The target was the bacterial small ribosomal subunit protein bS6: MRMYETIFITDPDLQDEVRNTLFDRFKGILEQEGGILANFDDWGNKKLAYEIAKKPRGHYVCMTYGGTGTLVTELERNFRLDDKILKYMTILLEKDIDPEALKLQIDAEAAAKSEADAAKAEADAARVEAEAKKAETDETDETVDAETPENEEEN

The starting design was a 68-residue minibinder: GKRERRKMLTFFALKLIEGADKIDQEKDPKLKRRAAELHASFMNAINKGKPAKEIKAKHKAFMDILAQ

Predicted structure:
């Protein structure tokens, strides 16, 4: 199994639902051909260095995946048949990768991301709670006559 | 390291995809043929896993022909 990267450029004016359906179809082809999707990086609309089909912009996607040459041939065949695909390019990133090692790496990266997201959500929740507690404390201090705020000093 | 090499290869893939379109639009047949040869040589160096120094040299030669 080899590690490949395919960059493809779609029509920049696709509706989101049409574009997402297109992306799901290519991910499906990759899986049907026995591939392992490592990363699907949506780069969004970019200005083209040179116009393609008289369009000055394109929607760029960078796919990183493990697969065979047969998979690449089938994936690129499907790109050529779809008029929403303006351009594509596949390069070899790495020879002779172990599929199980790649799956473990992907799982470990997903787990690390999940832990980071959970830690961020926990920190955000703590920040929101601290801000609410501060606001509640400030309001309580302002409404308690026996503890008139020091800012109202008579000196 | 491996992450730095992948970033470099991604950048070069972008240069290959954009350069291919410029080649397709080139009207001078001699220049078009030469640019296609350099595109293929650049891509072959990547796909054979050549050292970064060699791939960078192929990149420069390709970009130089596109600038003509």
């Amino acid at each position: 199994m080899r590690m490949y990267e395919t960059i493809f450029i779609t029509d920049p004016d696709l509706q989101d639902e049409v574009r997402n359906t297109l992306f799901d179809r290519f991910k499906g082809i990759l899986e049907q051909e026995g591939g392992i999707l490592a990363n699907f990086d949506d780069w969004g609309n970019k200005k083209l260095a040179y116009e393609i089909a008289k369009k000055p912009r394109g929607h760029y996607v960078c796919m990183t995946y493990g697969g065979t040459g047969t998979l690449v041939t089938e994936l690129e065949r499907n790109f050529r048949l779809d008029d929403k695909i303006l351009k594509y390019m596949t390069i070899l990133l790495e020879k002779d990768i172990d599929p199980e090692a790649l799956k473990l790496q992907i799982d470990a990266e997903a787990a690390a991301k999940s832990e980071a997201d959970a830690a961020k959500a926990e920190a955000d929740a703590a920040r929101v709670e601290a801000e609410a507690k501060k606001a509640e404390t400030d309001e309580t201090d302002e409404t308690v006559d026996a503890e008139t705020p020091e800012n109202e000093e008579e000196n | 390291g491996k992450r730095e090499r992948r970033k470099m290869l991604t950048f070069f893939a972008l240069k290959l995809i954009e350069g291919a379109d410029k080649i397709d639009q080139e009207k001078d047949p001699k220049l078009k043929r030469r640019a296609a040869e350099l595109h293929a040589s650049f891509m072959n160096a990547i796909n054979k896993g050549k050292p970064a120094k060699e791939i960078k040299a192929k990149h420069k030669a390709f970009m130089d022909i596109l600038a003509q």

The site lay across the target's β-sheet, where Ile7, Ile9, Met89, Ile91 and Leu93 offered a hydrophobic surface alongside the aromatic Trp43 and Tyr60. The target also presented the charged Glu5, Lys87 and Glu94, and a loop running from Ala49 to Ile52. The binder's first helix made most of the contacts, while its second helix met target Met89, Ile91 and Leu92. All structures and binding outcomes here were predicted by computation, and none came from an experiment. Each mutant was compared with the baseline, meaning the best design up to that point.

## Mutant 1: K22L

The short version for K22L was that binding likely did not change. Binder Lys22, on the first helix, had rested against target Tyr50, whereas leucine found no lasting partner. Binder Ile17 also lost touch with target Ile9 and Tyr88. These losses apparently cost little, and the starting design remained the baseline.

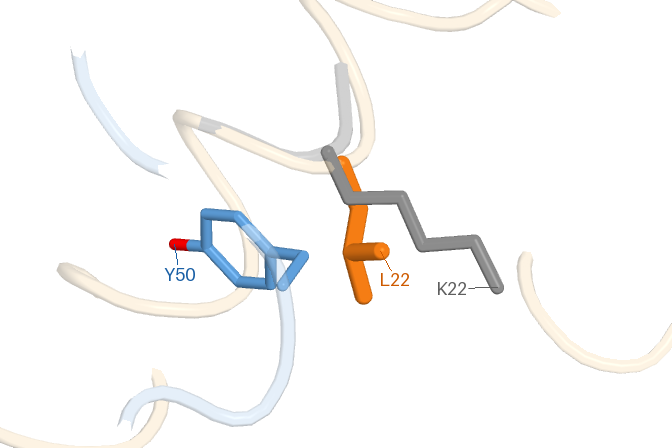
K22L near target Tyr50, with the old side chain in gray, the new one in orange and target residues in blue. Throughout, dashed lines are the polar contacts of just the one model drawn; a bond that most other predictions lack is treated as absent in the text.

## Mutant 2: E18G/D24N

E18G/D24N behaved as a badly compromised binder in the prediction. Binder Glu18 had leaned on target Ala49, and binder Asp24 had formed a salt bridge with target Lys87. The mutant could not be placed reliably on the target. Glycine tends to loosen a helix and asparagine lacks the charge for a salt bridge, so either swap could have been responsible.

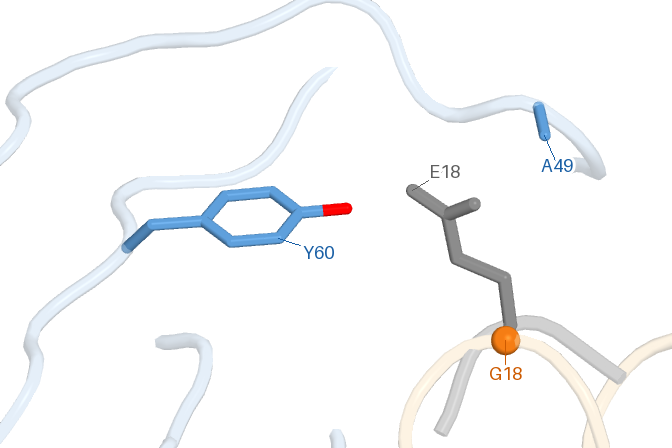
E18G overlaid on the baseline pose, with target Ala49 and Tyr60.

## Mutant 3: E18G

Predicted binding after E18G alone was far weaker. Again no dependable pose emerged, so this swap was enough for a large loss, leaving the effect of D24N unknown. Removing the side chain that met target Ala49 may have mattered, as may putting a flexible glycine into the main binding helix.

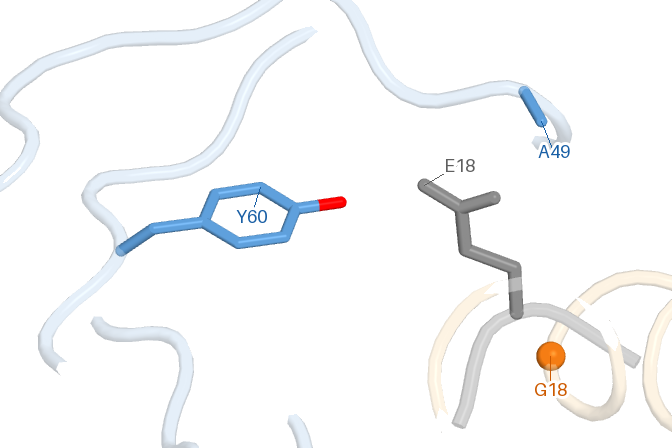
The single swap E18G overlaid on the baseline pose, beside target Ala49 and Tyr60.

## Mutant 4: I17Y/E18Q

Relative to the baseline, I17Y/E18Q was predicted to bind far worse. Binder Ile17 had sat at the heart of the interface, among target Ile7, Ile9, Lys87, Tyr88 and Met89. The mutant's position was too uncertain to read new contacts. A bulky, hydroxyl-tipped ring may have suited this largely hydrophobic pocket poorly, although the lost charge at binder position 18 could also have contributed.

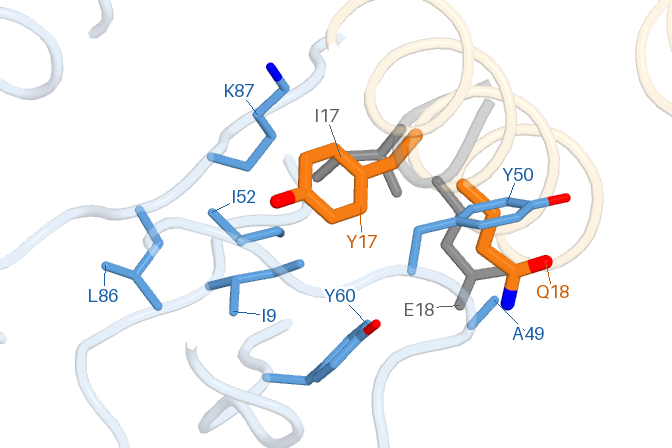
I17Y/E18Q overlaid on the baseline pose, with target residues including Ile9, Ala49, Tyr60 and Lys87.

## Mutant 5: A13S

Following A13S, the target was expected to be bound about as well as by the baseline. Binder Ala13 had lain against target Ile91, and serine did the same. Serine was probably small enough to fit, but its hydroxyl brought no evident benefit, and alanine stayed.

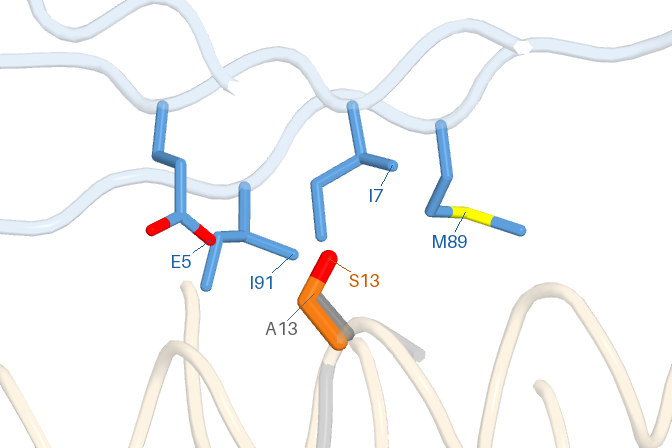
A13S with target Glu5, Ile7, Met89 and Ile91.

## Mutant 6: M43I/I46M

As for M43I/I46M, the modelled hold on the target was much looser. Both second-helix positions kept their partners, 43 touching target Met89 and 46 touching target Ile91, but binder Ile17 lost target Ile9 and Tyr88. Mutant 1 had tolerated that same loss, so the contacts did not explain the drop. Exchanging branched and unbranched side chains may have spoiled the finer fit.

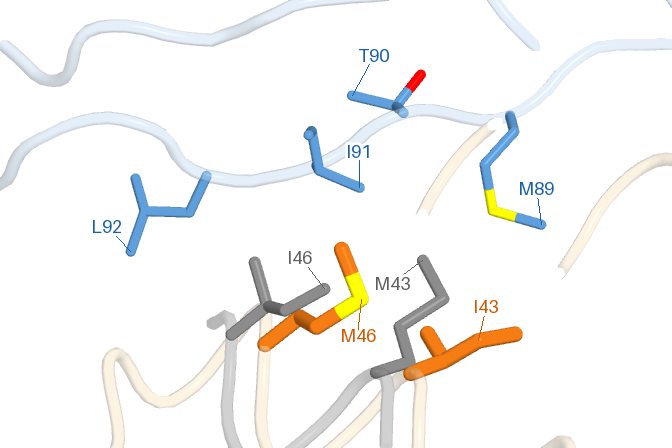
M43I/I46M with target Met89, Thr90, Ile91 and Leu92.

## Mutant 7: L14F/I17L

In short, L14F/I17L gave much worse predicted binding. Binder Leu14 had touched target Ile7, Trp43 and Tyr60, whereas phenylalanine reached only the aromatic residues. Leucine at binder position 17 kept isoleucine's partners, but the binder as a whole shifted. The larger ring may have pushed the helix out of place, though this mutant alone could not separate the swaps.

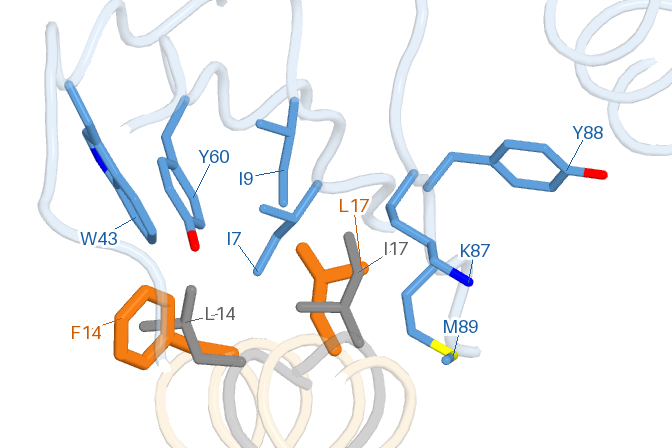
L14F/I17L with target Ile7, Ile9, Trp43, Tyr60, Lys87, Tyr88 and Met89.

## Mutant 8: I46F/N47Q

I46F/N47Q was modelled as a severely weakened binder. On the second helix, Ile46 had covered target Ile91, while Asn47 had nestled against target Leu92 and hydrogen-bonded to its backbone. No trustworthy arrangement was found for the mutant. Phenylalanine may have crowded the strand, or the longer glutamine may have carried its amide past the backbone partner.

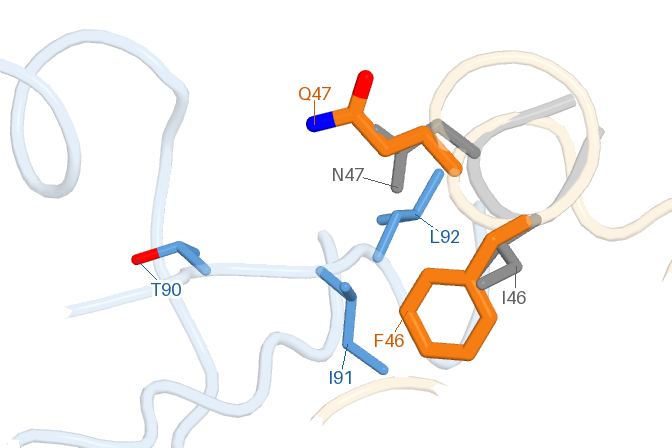
I46F/N47Q overlaid on the baseline pose, with target Thr90, Ile91 and Leu92.

## Mutant 9: L14W

Computed binding after L14W was far weaker. Leucine had fitted against target Ile7, Trp43 and Tyr60, but with tryptophan the binder had no well-defined placement. Aromatic neighbours do not guarantee room for another ring, and the rigid indole was probably too large here.

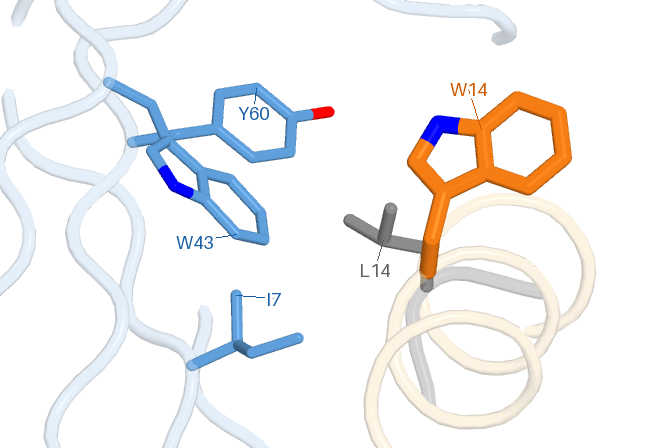
L14W overlaid on the baseline pose, with target Ile7, Trp43 and Tyr60.

## Mutant 10: I17L

Relative to the baseline, I17L was predicted to bind better, and it was carried forward. Like isoleucine, leucine met target Ile7, Ile9, Lys87, Tyr88 and Met89, while binder Leu14 lost target Ile7. The contacts therefore offered no obvious reason for the gain. Leucine branches farther from the backbone and favors helices more, which may have improved the fit. In hindsight, this result pointed to L14F as the likely liability in mutant 7.

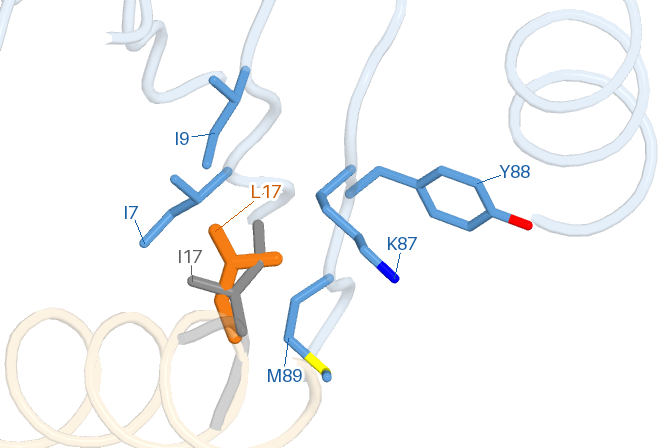
I17L with target Ile7, Ile9, Lys87, Tyr88 and Met89.

## Mutant 11: L14S/Q25H

Following L14S/Q25H, the target was expected to be bound far less well than by the new baseline. Binder Leu14 had lain against target Trp43 and Tyr60, and binder Gln25 had hydrogen-bonded to the backbone of target Glu51. The mutant settled into no convincing pose. Serine would give up hydrophobic cover and histidine might miss the hydrogen bond, but neither was tested alone.

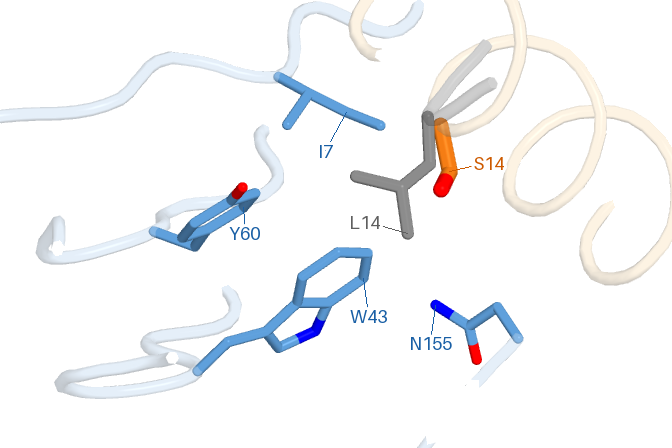
L14S overlaid on the baseline pose, with target residues including Ile7, Trp43 and Tyr60.

## Mutant 12: D21W/M43K

With D21W/M43K, the binder was predicted to grip the target more tightly, and both swaps joined I17L in the baseline. Binder Asp21 had touched target Ile52 and formed a salt bridge with target Lys87. Tryptophan gave up the charge pairing but spread across target Tyr50, Glu51, Ile52 and Lys87, hydrogen-bonding to the Glu51 backbone. Binder Lys43 met target Met89 as methionine had, presumably through its aliphatic stem. Broader packing against the loop was a plausible reason for the gain, but neither swap could be credited alone.

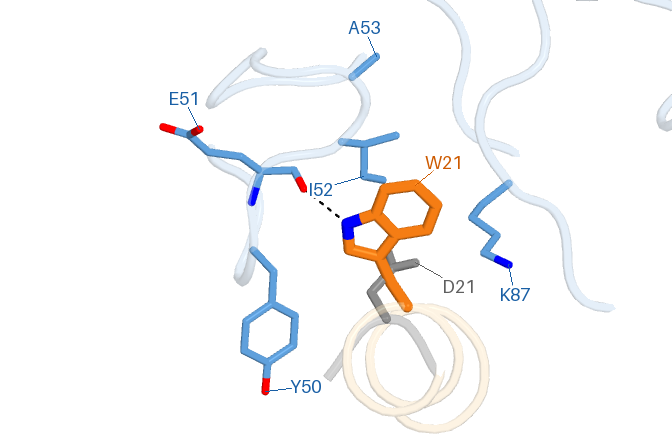
D21W with target Tyr50, Glu51, Ile52, Ala53 and Lys87.

## Mutant 13: L17F

The short version for L17F was far worse computed binding. Phenylalanine kept all of leucine's partners and added target Phe8 and Tyr60, while binder Lys2 gained packing against target Glu94. However, binder Glu18 lost a hydrogen bond to target Tyr60, and binder Trp21 lost both its packing and its hydrogen bond with target Glu51. The ring may have overfilled the pocket, a reminder that touching more residues need not mean fitting better.

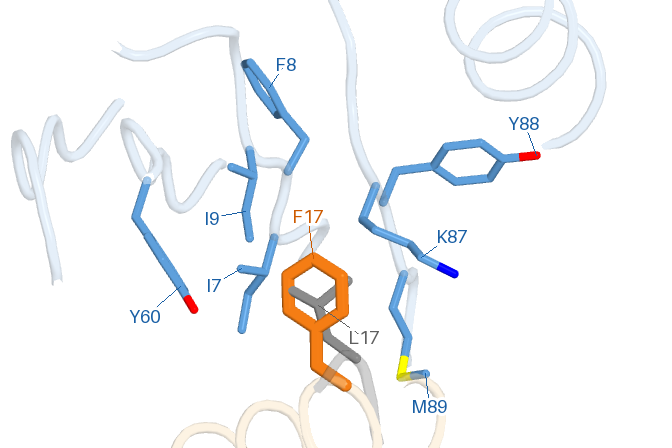
L17F with target Ile7, Phe8, Ile9, Tyr60, Lys87, Tyr88 and Met89.

## Mutant 14: I46W

I46W behaved as a much poorer binder in the prediction. Binder Ile46 had rested on target Ile91, and with tryptophan no reliable complex emerged. The indole was probably too bulky. Methionine and phenylalanine here had also accompanied large losses, consistent with a need for isoleucine's compact shape, although each had come with another swap.

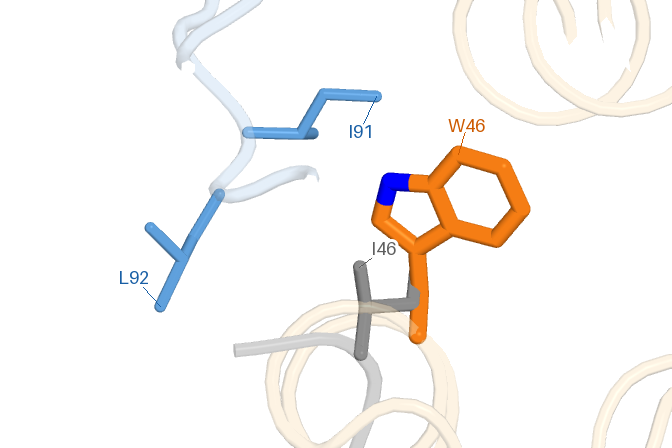
I46W with target Ile91 and Leu92.

## Mutant 15: T10M

Binding after T10M was predicted to be far weaker. Binder Thr10, on the first helix, had tucked against target Glu5 and Trp43 and hydrogen-bonded to that glutamate. The mutant's placement was uncertain. Methionine lacks the hydroxyl and is longer, so it may have both deprived the carboxylate of a partner and crowded the site.

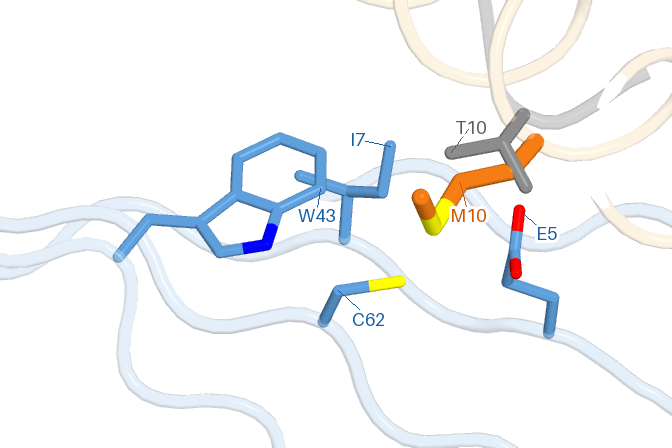
T10M overlaid on the baseline pose, with target Glu5, Ile7, Trp43 and Cys62.

## Mutant 16: K2R

Relative to the baseline, K2R was expected to bind about the same. Arginine preserved the salt bridge that binder Lys2 had made with target Glu94, and binder Leu14 regained a contact with target Trp43. Either positive side chain seemed adequate at this end of the first helix, and lysine stayed.

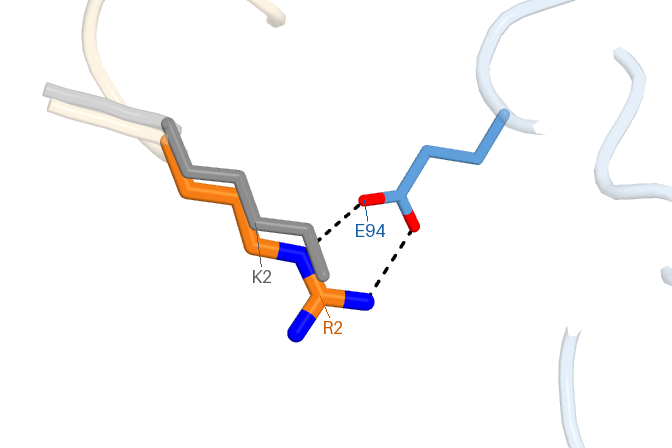
K2R with target Glu94.

## Mutant 17: K48R

Following K48R, the target was predicted to be held about as well as before. Binder Lys48, on the second helix, had only grazed target Lys95, and arginine did no more. A swap that conserved charge at the fringe probably had little to alter, and it was not kept.

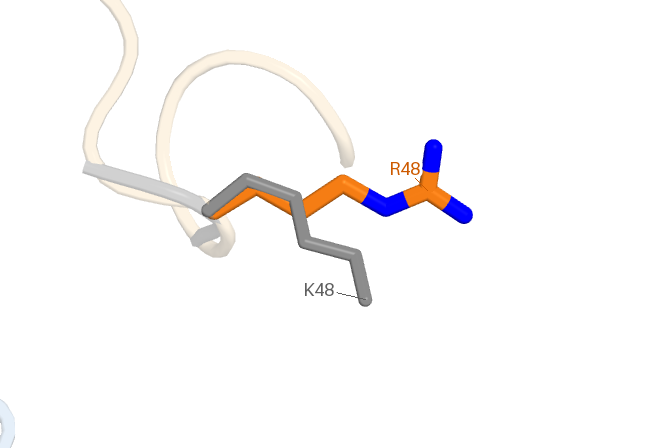
K48R, with no target residue near enough to be drawn.

## Mutant 18: W21I

As for W21I, modelled binding was tighter, and the swap was kept. Isoleucine still touched target Tyr50, Ile52 and Lys87 but gave up tryptophan's packing and hydrogen bond with target Glu51. Binder Glu18 also lost its hydrogen bond to target Tyr60. In exchange, binder Leu14, Leu17 and His39 picked up contacts with target Trp43, Tyr60 and Met89, respectively. The smaller side chain may have let both helices sit more snugly on the sheet. The same hydrogen bonds had vanished with L17F, so their loss alone was unlikely to explain that mutant's drop.

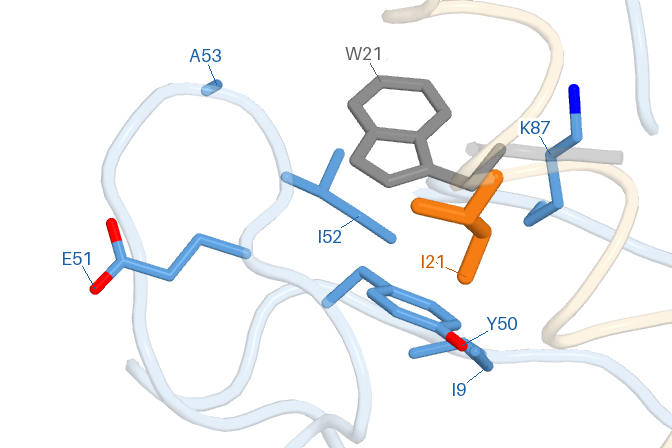
W21I with target Ile9, Tyr50, Glu51, Ile52, Ala53 and Lys87.

## The final design

The best design carried I17L/D21I/M43K relative to the start: GKRERRKMLTFFALKLLEGAIKIDQEKDPKLKRRAAELHASFKNAINKGKPAKEIKAKHKAFMDILAQ

It was predicted to bind far better than the starting design, and its interface was modelled with confidence.

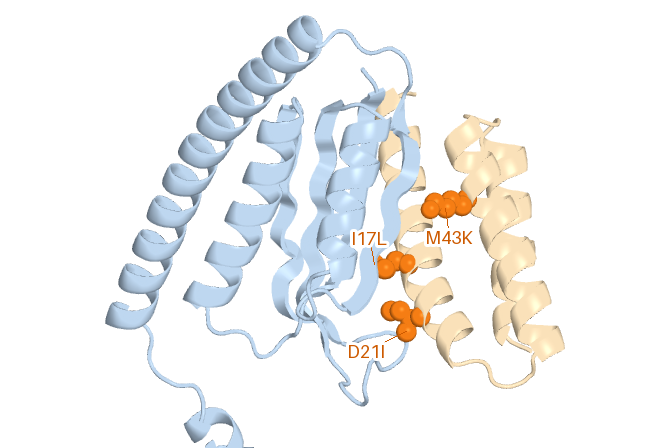
The whole final complex, with the target in pale blue, the binder in pale orange and the side chains that differ from the start as orange spheres.

## What this target wants from a binder

The predictions favored medium-sized aliphatic side chains along the binder's first helix: Leu14 against target Trp43 and Tyr60, Leu17 in the pocket around target Ile7, Ile9 and Met89, and Ile21 between the target's loop and its Lys87. They also favored keeping binder Thr10, whose small polar side chain paired with target Glu5, and binder Glu18 beside the loop. On the second helix, they favored keeping Ile46 over target Ile91. Binder Asp24, Gln25 and Asn47 supplied polar contacts to target Lys87 and the backbones of target Glu51 and Leu92, respectively, though their individual worth was never isolated.

There was more freedom elsewhere on the binder. Position 13 accepted alanine or serine, positions 2 and 48 accepted lysine or arginine, position 22 tolerated leucine, and lysine could stand in for methionine at 43. The swaps to avoid, according to the predictions, were aromatic rings at 14, 17 and 46, methionine at 10 and glycine at 18.